# Recognition of a dinitrogenase iron-molybdenum cofactor biosynthesis protein by a minibinder

The target, a bacterial dinitrogenase iron-molybdenum cofactor biosynthesis protein: MKIAISAEGNNIEARVDPRFGRCEYFAITSEDKDQWEHISNPGASAGGGAGIHTAQELVNRKVEYVLTGRIGPNAMDVLQAAGIKVYTGASGTVREAFEQYKNGLLTQSSTANASPHEGMGRGRK

The starting minibinder, 63 residues long: MNYDPDSARDRRRFYRYARRQWRRAERRGKKFTAYHRILFRVFLRSVEQGDYDEATLERLLNV

Here is the predicted structure of the unmutated complex.
Amino acid sequence: MKIAISAEGNNIEARVDPRFGRCEYFAITSEDKDQWEHISNPGASAGGGAGIHTAQELVNRKVEYVLTGRIGPNAMDVLQAAGIKVYTGASGTVREAFEQYKNGLLTQSSTANASPHEGMGRGRK
Amino acid sequence: MNYDPDSARDRRRFYRYARRQWRRAERRGKKFTAYHRILFRVFLRSVEQGDYDEATLERLLNV
Repeated sequence: MKIAISAEGNNIEARVDPRFGRCEYFAITSEDKDQWEHISNPGASAGGGAGIHTAQELVNRKVEYVLTGRIGPNAMDVLQAAGIKVYTGASGTVREAFEQYKNGLLTQSSTANASPHEGMGRGRK
Repeated sequence: MNYDPDSARDRRRFYRYARRQWRRAERRGKKFTAYHRILFRVFLRSVEQGDYDEATLERLLNV
């Protein structure tokens, strides 16, 4: 069972990146293994469609669960179409977020909690 | 072509362009799975929202 956590750095003591689509890294682990893979997020540098890029990357890596702070509706739709379950509201370090998940402290969501434009890197009024 | 994502006209023009490219790929024998058709539909919605670029379209067409 593969779990991906949006991260600001390439190690488990890095902070959770609250953004799904444009986060800098993903930390990927199997639920019952204390072994971590860290990848750069190709969506972080996308000109547009970052959430789609990011979601597709995780689908290609056979990720089954995502822990993140906020996720937009387009990324959510792609993850759901692939059967990936999403937990929003993750905070703290990657390691802390994983422990929150294992302890049942994160909320699985079927709905986006970020607007379509929040992850574009532009200010919106 | 330089598309302005804040222009509704340019969003509509790119939307139609993206659909034409998709149909052209199918005519040339490209086989898209049901999942990939959902991904393209989500991409078209993203175009309507002004969140797109041509590189993303190219990746979708070349699966």

The target's site combines a helical surface with a loop of Gly47, Gly48 and Gly49. The helices offer nonpolar side chains (Ile52, Val59, Val78, Ala81, Ala82) alongside polar ones (His53, Gln56, Asn74, Asp77), while the glycines offer only backbone. The binder meets this site with its second and third helices and the loop between them.

Every structure and outcome here is computed, and none has been measured. Each mutant is built from, and compared with, the incumbent, meaning the best design so far.

## Gln49Leu

Introducing Gln49Leu is predicted to lower binding sharply. In the starting design, Gln49 on the binder's second helix forms a hydrogen bond with target Asn74. Leucine is similar in size but has no polar group, and the mutant cannot be placed reliably on the target. The position seems to need a hydrogen-bonding side chain, and glutamine stays.

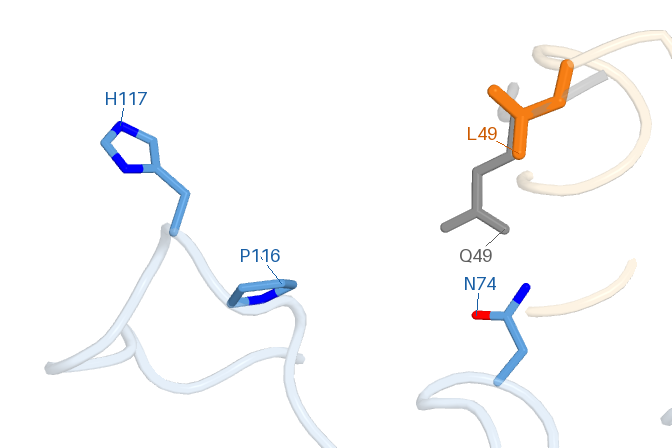
Gln49Leu, with the old side chain in gray, the new one in orange, and target Asn74, Pro116 and His117 in blue. In every panel, a dashed line is a polar contact in that particular model; the text counts only contacts that most of the models share.

## Arg59Leu + Val63Ala

The Arg59Leu + Val63Ala mutant, set against the incumbent, is a stronger predicted binder. Arg59, on the binder's third helix, both hydrogen-bonds to target His53 and rests against it; leucine keeps only the packing. Binder residue 63 has no lasting contact in either form. The hydrogen bond appears dispensable, although neither substitution can be credited alone. This mutant becomes the incumbent.

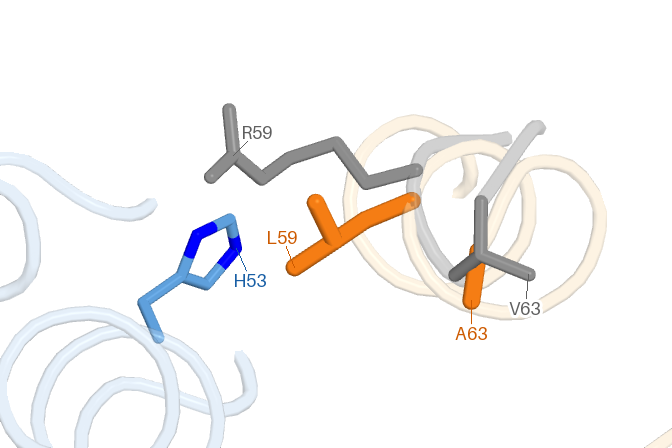
Arg59Leu + Val63Ala, shown with target His53.

## Tyr52Ala

According to the prediction, the Tyr52Ala mutant binds about as well as the incumbent. Tyr52, in the binder's connecting loop, only grazes the target's three glycines, and alanine still brushes Gly48 and Gly49. Binder Ser46 gains a hydrogen bond to target Asn74. The ring seems to contribute little, but the substitution is not carried forward.

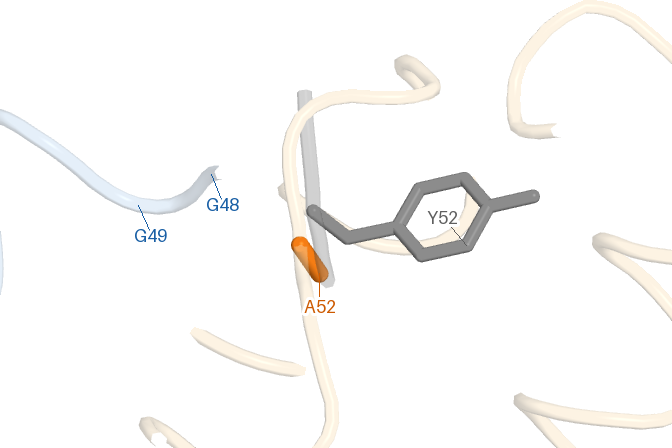
Tyr52Ala beside target Gly48 and Gly49.

## Arg45Phe + Asp51Val

Relative to the incumbent, Arg45Phe + Asp51Val greatly weakens the modelled association. Arg45, on the binder's second helix, hydrogen-bonds to target Asn74 and forms a salt bridge with Asp77. Binder Asp51, in the loop, hydrogen-bonds to the backbone of target Gly49 and lies against Gly48 and Met120. The mutant has no dependable binding mode, plausibly because nonpolar side chains cannot satisfy the polar partners. Neither substitution is kept.

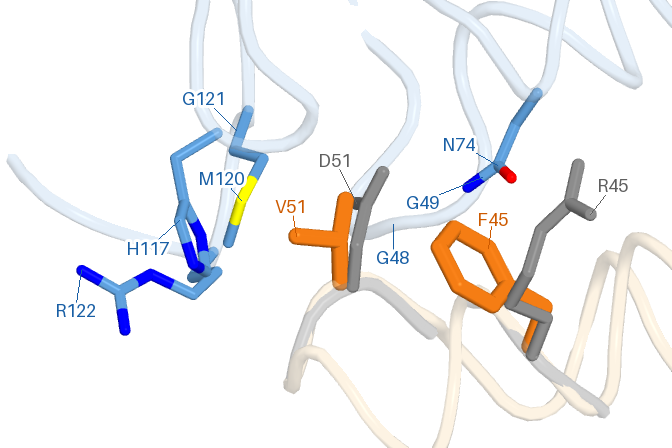
Arg45Phe + Asp51Val laid onto the earlier design's pose, with target residues including Gly48, Gly49, Asn74 and Met120.

## Ile38Met + Asp51Asn

Ile38Met + Asp51Asn yields a binder expected to grip the target less firmly than the incumbent. On the second helix, methionine keeps isoleucine's contact with target Ala81 and also reaches Asp77. Asparagine, however, only skims the glycine loop, without aspartate's hydrogen bonds. Binder Gln49, Asp53 and Leu59 also lose contacts with target Asn74, Gly47 and His53, respectively. A loosened loop is a likely cause, though untested alone, and the pair is dropped.

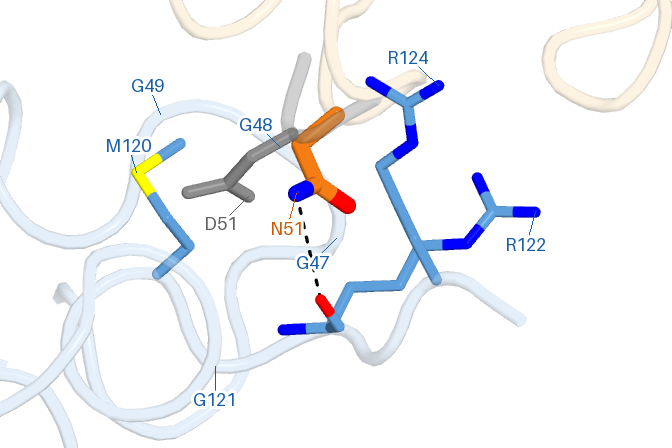
Asp51Asn with target residues including Gly47, Gly48, Gly49 and Met120.

## Val42Met

Introducing Val42Met lowers predicted binding. Val42, on the binder's second helix, nestles among target Ile52, Asn74 and Val78; methionine retains only Val78, and the binder shifts. New contacts form through binder Tyr35 and Leu60, but Ile38 leaves target Ala81, and the salt bridges from binder Asp6 and Arg45 to target Arg122 and Asp77 break. The longer side chain probably does not fit, and valine is retained.

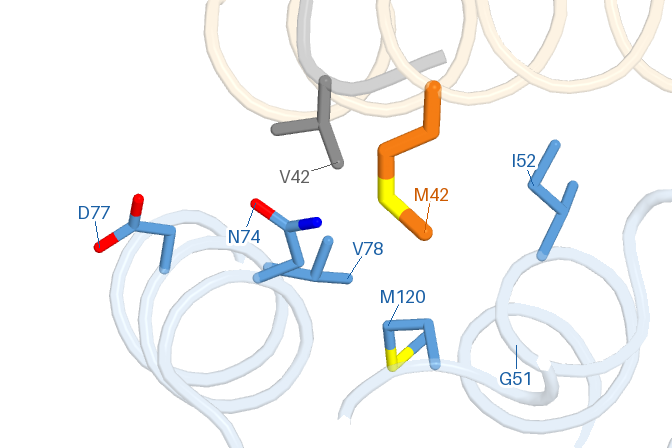
Val42Met among target residues including Ile52, Asn74, Asp77 and Val78.

## Tyr35Thr + Asp53Lys

Set against the incumbent, Tyr35Thr + Asp53Lys is computed to be a far weaker binder. Tyr35, on the second helix, hydrogen-bonds to target Gln56 and covers Val59, Val78, Ala81 and Ala82. Binder Asp53, in the loop, bonds to the backbone of target Gly47 and Gly48. Threonine lacks the ring's reach, and lysine's side chain cannot accept hydrogen bonds, so either could explain why no convincing complex emerges. The incumbent stands.

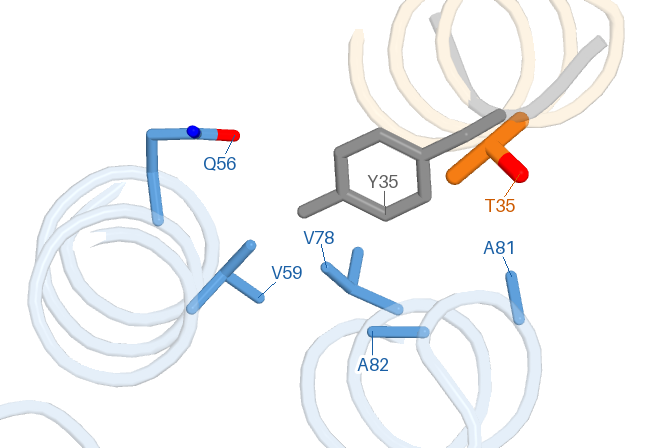
Tyr35Thr laid onto the earlier design's pose, with target Gln56, Val59, Val78, Ala81 and Ala82.

## Ser46Ala

According to the prediction, the Ser46Ala mutant binds better than the incumbent. On the second helix, serine lightly touches target Gly49 and Asn74, whereas alanine lightly touches Ile52 and Asn74. The clearer gains lie elsewhere: binder Leu60 now meets target Ile52 and Gln56, and binder Ala63 also meets Gln56. Alanine favors helices and has no hydroxyl to desolvate, which may help the binder settle. Ser46Ala is carried forward.

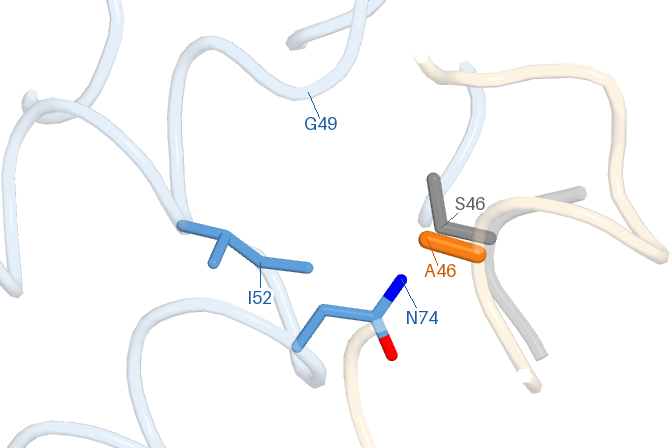
Ser46Ala near target Gly49, Ile52 and Asn74.

## Tyr35Ile + Leu59Ile

Relative to the incumbent, Tyr35Ile + Leu59Ile severely weakens the predicted association. Binder Tyr35 supplies a hydrogen bond to target Gln56 and broad nonpolar contact, while binder Leu59 lies against target His53 and Gln56. With isoleucine at both positions, the binder's placement becomes uncertain. Hydrophobicity alone apparently does not suffice at one or both, and the pair is set aside.

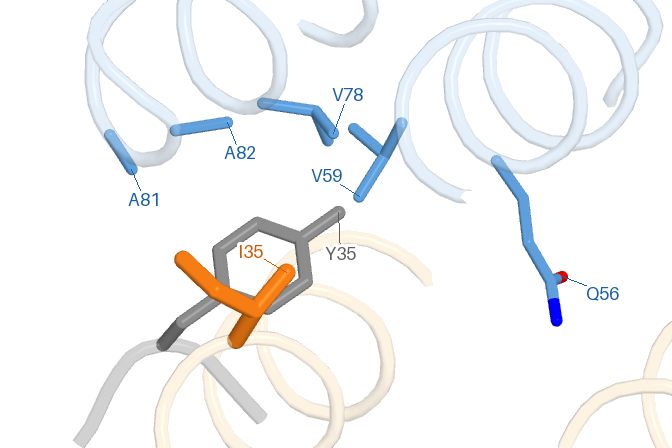
Tyr35Ile with target Gln56, Val59, Val78, Ala81 and Ala82.

## Asp53Trp + Ala63Tyr

Asp53Trp + Ala63Tyr yields a binder modelled to grip far less firmly than the incumbent. Binder Asp53 sits against target Gly47 and hydrogen-bonds to its backbone, and the terminal Ala63 touches target Gln56. No reliable complex is obtained with the two aromatic replacements. Crowding or the loss of the carboxylate may be responsible, and neither substitution is retained.

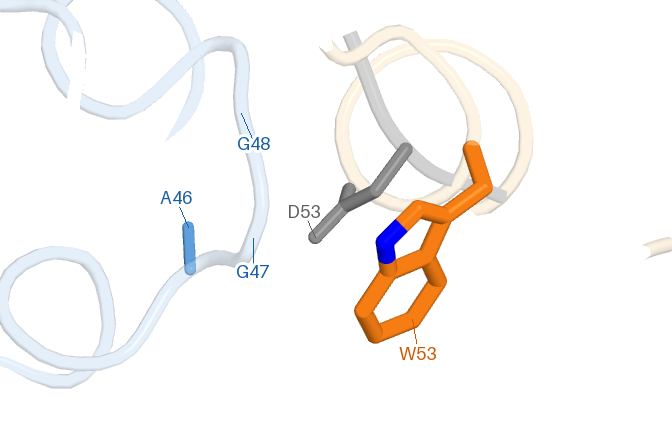
Asp53Trp laid onto the earlier design's pose, beside target Ala46, Gly47 and Gly48.

## Ala34Gly + Gln49Glu

Introducing Ala34Gly + Gln49Glu leaves predicted binding essentially intact. Binder position 34, on the second helix, makes no persistent contact before or after. Glutamate at 49 preserves the hydrogen bond to target Asn74. Together with the leucine result, this suggests that a hydrogen-bond acceptor matters more here than charge. The incumbent is unchanged.

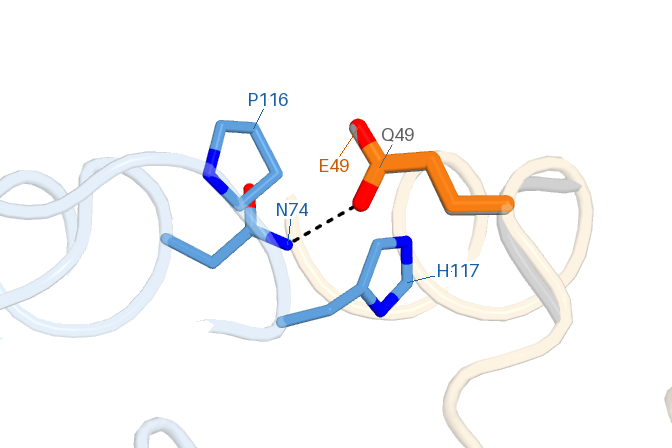
Gln49Glu with target Asn74, Pro116 and His117.

## Tyr52Asp + Asp53Met

The Tyr52Asp + Asp53Met mutant is a much weaker predicted binder than the incumbent. Neither new loop residue holds onto the target, so the bond from binder Asp53 to target Gly47 disappears. Binder Asp51 loses its main-chain hydrogen bond to target Gly49, and binder Tyr35 and Val42 leave target Val78, despite some new packing elsewhere. A carboxylate at 52 seemingly cannot stand in for one at 53. The mutant is discarded.

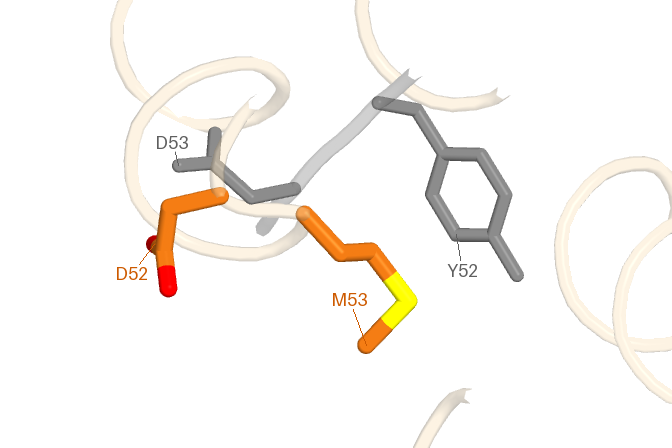
Tyr52Asp + Asp53Met, with the old binder laid onto the new pose and no target residue near enough to draw.

## Tyr52Ala + Leu60Val

According to the prediction, Tyr52Ala + Leu60Val binds far better than the incumbent. Binder residue 52 still only skirts the glycine loop. On the third helix, Leu60 presses on target Ile52 and Gln56, whereas valine just grazes Ile52. Binder Tyr35 gains packing with target Gln56, binder Leu59 reaches target Ile52, and binder Arg45 bonds to the backbone of target Pro73, although binder Asp53 releases target Gly47.

Smaller side chains may let their neighbors seat better. Tyr52Ala alone is neutral in an earlier background, which points to Leu60Val or the combination, but no mutant isolates the valine. Both substitutions enter the incumbent.

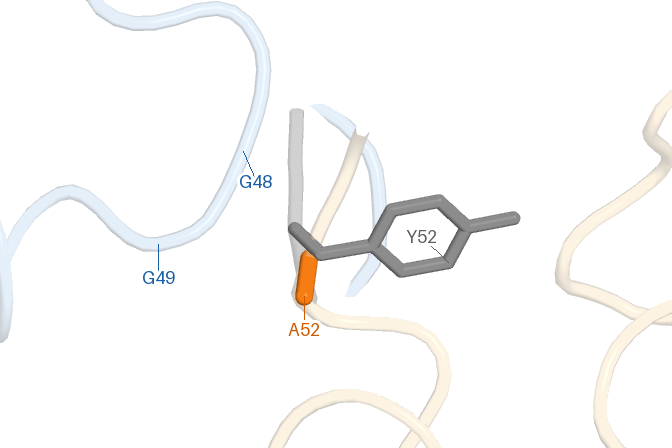
Tyr52Ala with target Gly48 and Gly49.

## Tyr15Lys + Arg24Glu

Relative to the incumbent, Tyr15Lys + Arg24Glu scarcely alters the computed association. Both positions lie on the binder's first helix, and neither engages the target consistently before or after. That probably explains the tolerance of even a charge reversal. The substitutions are not adopted.

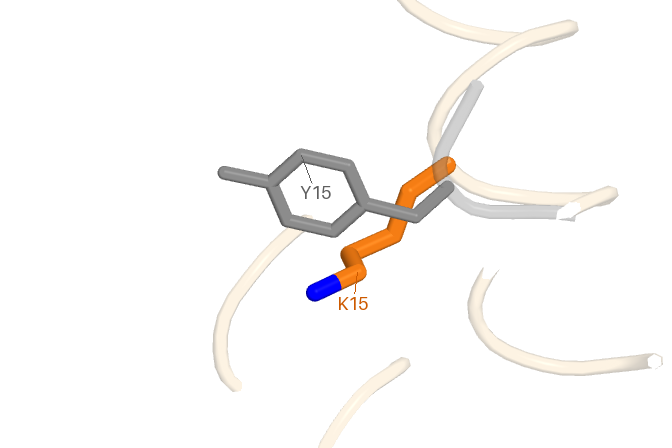
Tyr15Lys, with no target residue close enough to show.

## Pro5Gln

Pro5Gln yields a binder expected to grip about as firmly as the incumbent. Proline, in the binder's N-terminal loop, leans on target Arg122; glutamine instead makes glancing contact with target Gly47 and Gly48. The proline contact appears to be of minor importance, but the incumbent stays.

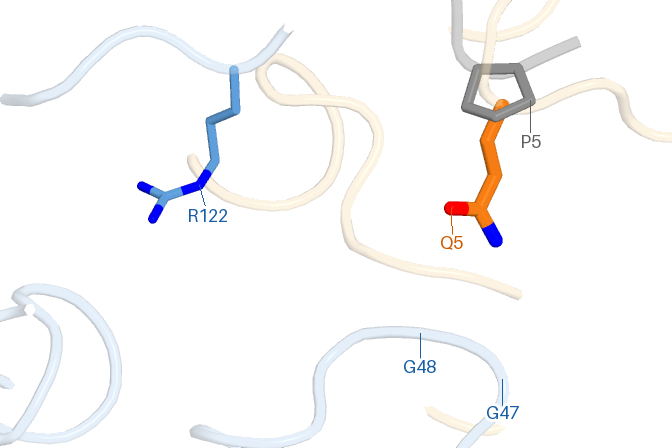
Pro5Gln with target Gly47, Gly48 and Arg122.

## Asp6Gln + Thr56His

Introducing Asp6Gln + Thr56His is predicted to lower binding greatly. Glutamine forfeits the salt bridge between binder Asp6 and target Arg122. Thr56, on the binder's third helix, hydrogen-bonds to target His53 and the Gly48 backbone while packing against Ile52 and His53. Histidine touches target Gly49 and Ile52 but makes neither bond, and binder Leu59 loses target Ile52. Either set of lost polar contacts could account for the decline, and the pair is rejected.

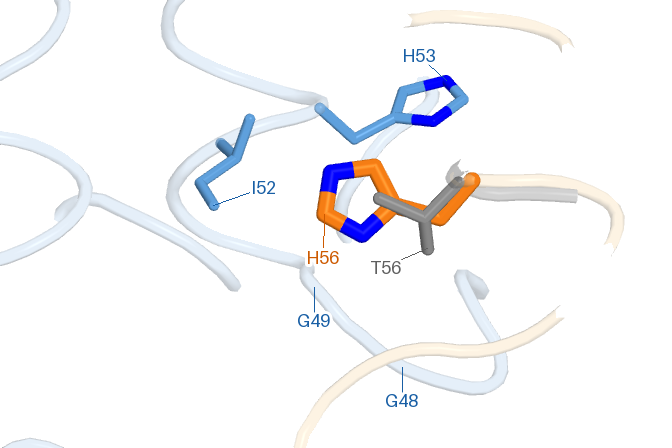
Thr56His with target Gly48, Gly49, Ile52 and His53.

## Gln49Glu + Leu59Val

The Gln49Glu + Leu59Val mutant, set against the incumbent, is modelled as a roughly equivalent binder. Glutamate again keeps the bond to target Asn74. Valine at binder position 59 holds target His53 and Gln56 but no longer reaches Ile52, and binder Arg45 loses its bond to target Pro73. These losses seem to cost little. The incumbent is retained.

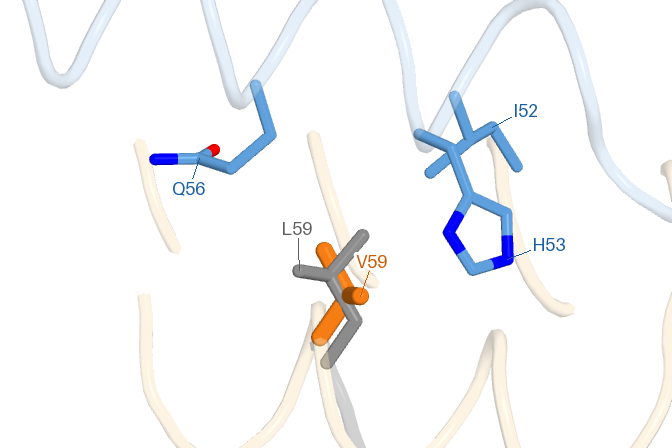
Leu59Val beside target Ile52, His53 and Gln56.

## Tyr35His + Thr56Trp

According to the prediction, Tyr35His + Thr56Trp binds far worse than the incumbent. Histidine is smaller and more polar than the tyrosine covering the patch around target Val78. Tryptophan is much bulkier than the threonine bonded to target Gly48 and His53. Either mismatch could matter, but the complex is too uncertain to show which. Neither substitution is kept.

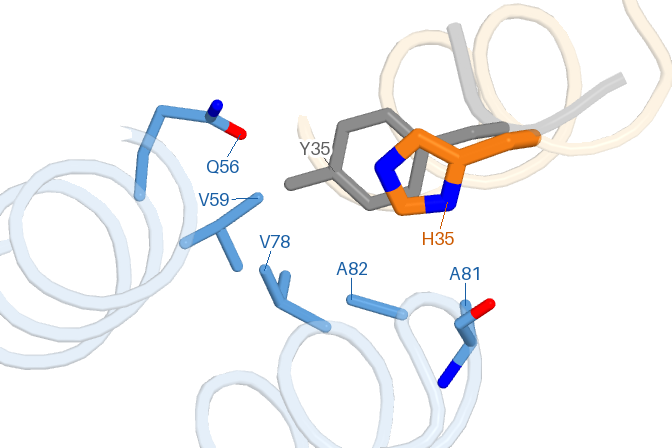
Tyr35His with target Gln56, Val59, Val78, Ala81 and Ala82.

## Leu39Phe + Arg45Gln

Relative to the incumbent, Leu39Phe + Arg45Gln weakens the predicted association. On the second helix, phenylalanine extends leucine's contact with target Val78 to Ile52 and Gln56. Glutamine, however, gives up arginine's salt bridge to target Asp77 and its hydrogen bonds to Pro73 and Asn74. Binder Thr56 also loses target His53, while the backbone of binder Gln49 gains a bond to target His117. The additions apparently do not repay the losses, and the mutant is dropped.

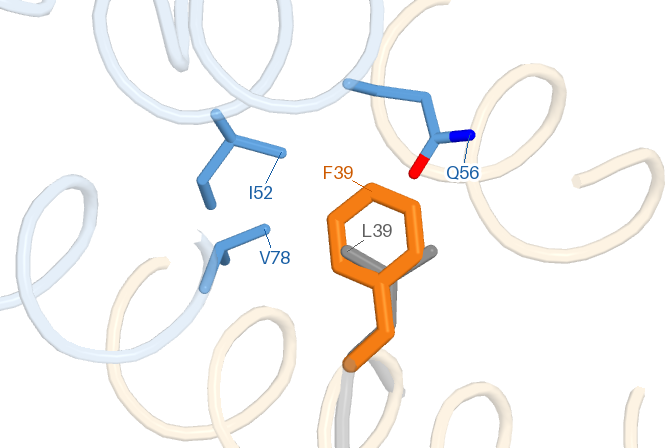
Leu39Phe with target Ile52, Gln56 and Val78.

## The resulting design

The best design is the one reached with Tyr52Ala + Leu60Val. It carries Ser46Ala + Tyr52Ala + Arg59Leu + Leu60Val + Val63Ala and is predicted to bind far better than the starting design, through a confidently modelled interface.

Its sequence: MNYDPDSARDRRRFYRYARRQWRRAERRGKKFTAYHRILFRVFLRAVEQGDADEATLELVLNA

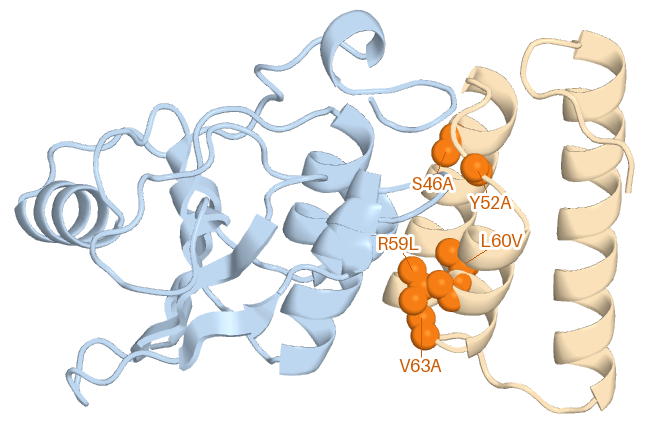
The whole final complex, with the target in pale blue, the binder in pale orange and the side chains that differ from the start as orange spheres.

## What this target wants from a binder

On the binder's second helix, the predictions favor tyrosine at 35, spanning the nonpolar patch and bonding to target Gln56, and a compact valine at 42, with Ile38 and Leu39 packing alongside. They favor arginine at 45 opposite target Asp77, and glutamine or glutamate at 49 opposite target Asn74. The target's glycine backbone is best served by binder Asp51, Asp53 and Thr56, all short hydrogen-bonding residues. The evidence for positions 35, 45, 51, 53 and 56 comes from paired substitutions, so their individual weights remain uncertain.

Around this core, the predictions favor modest nonpolar side chains on the binder: alanine at 46, leucine or valine at 59, and Ala52 together with Val60. They argue against lengthening residue 42, stripping the polar group from 49, replacing the ring at 35, or trading the polar anchors for bulk. In these models, extra packing does not make up for the loss of those anchors.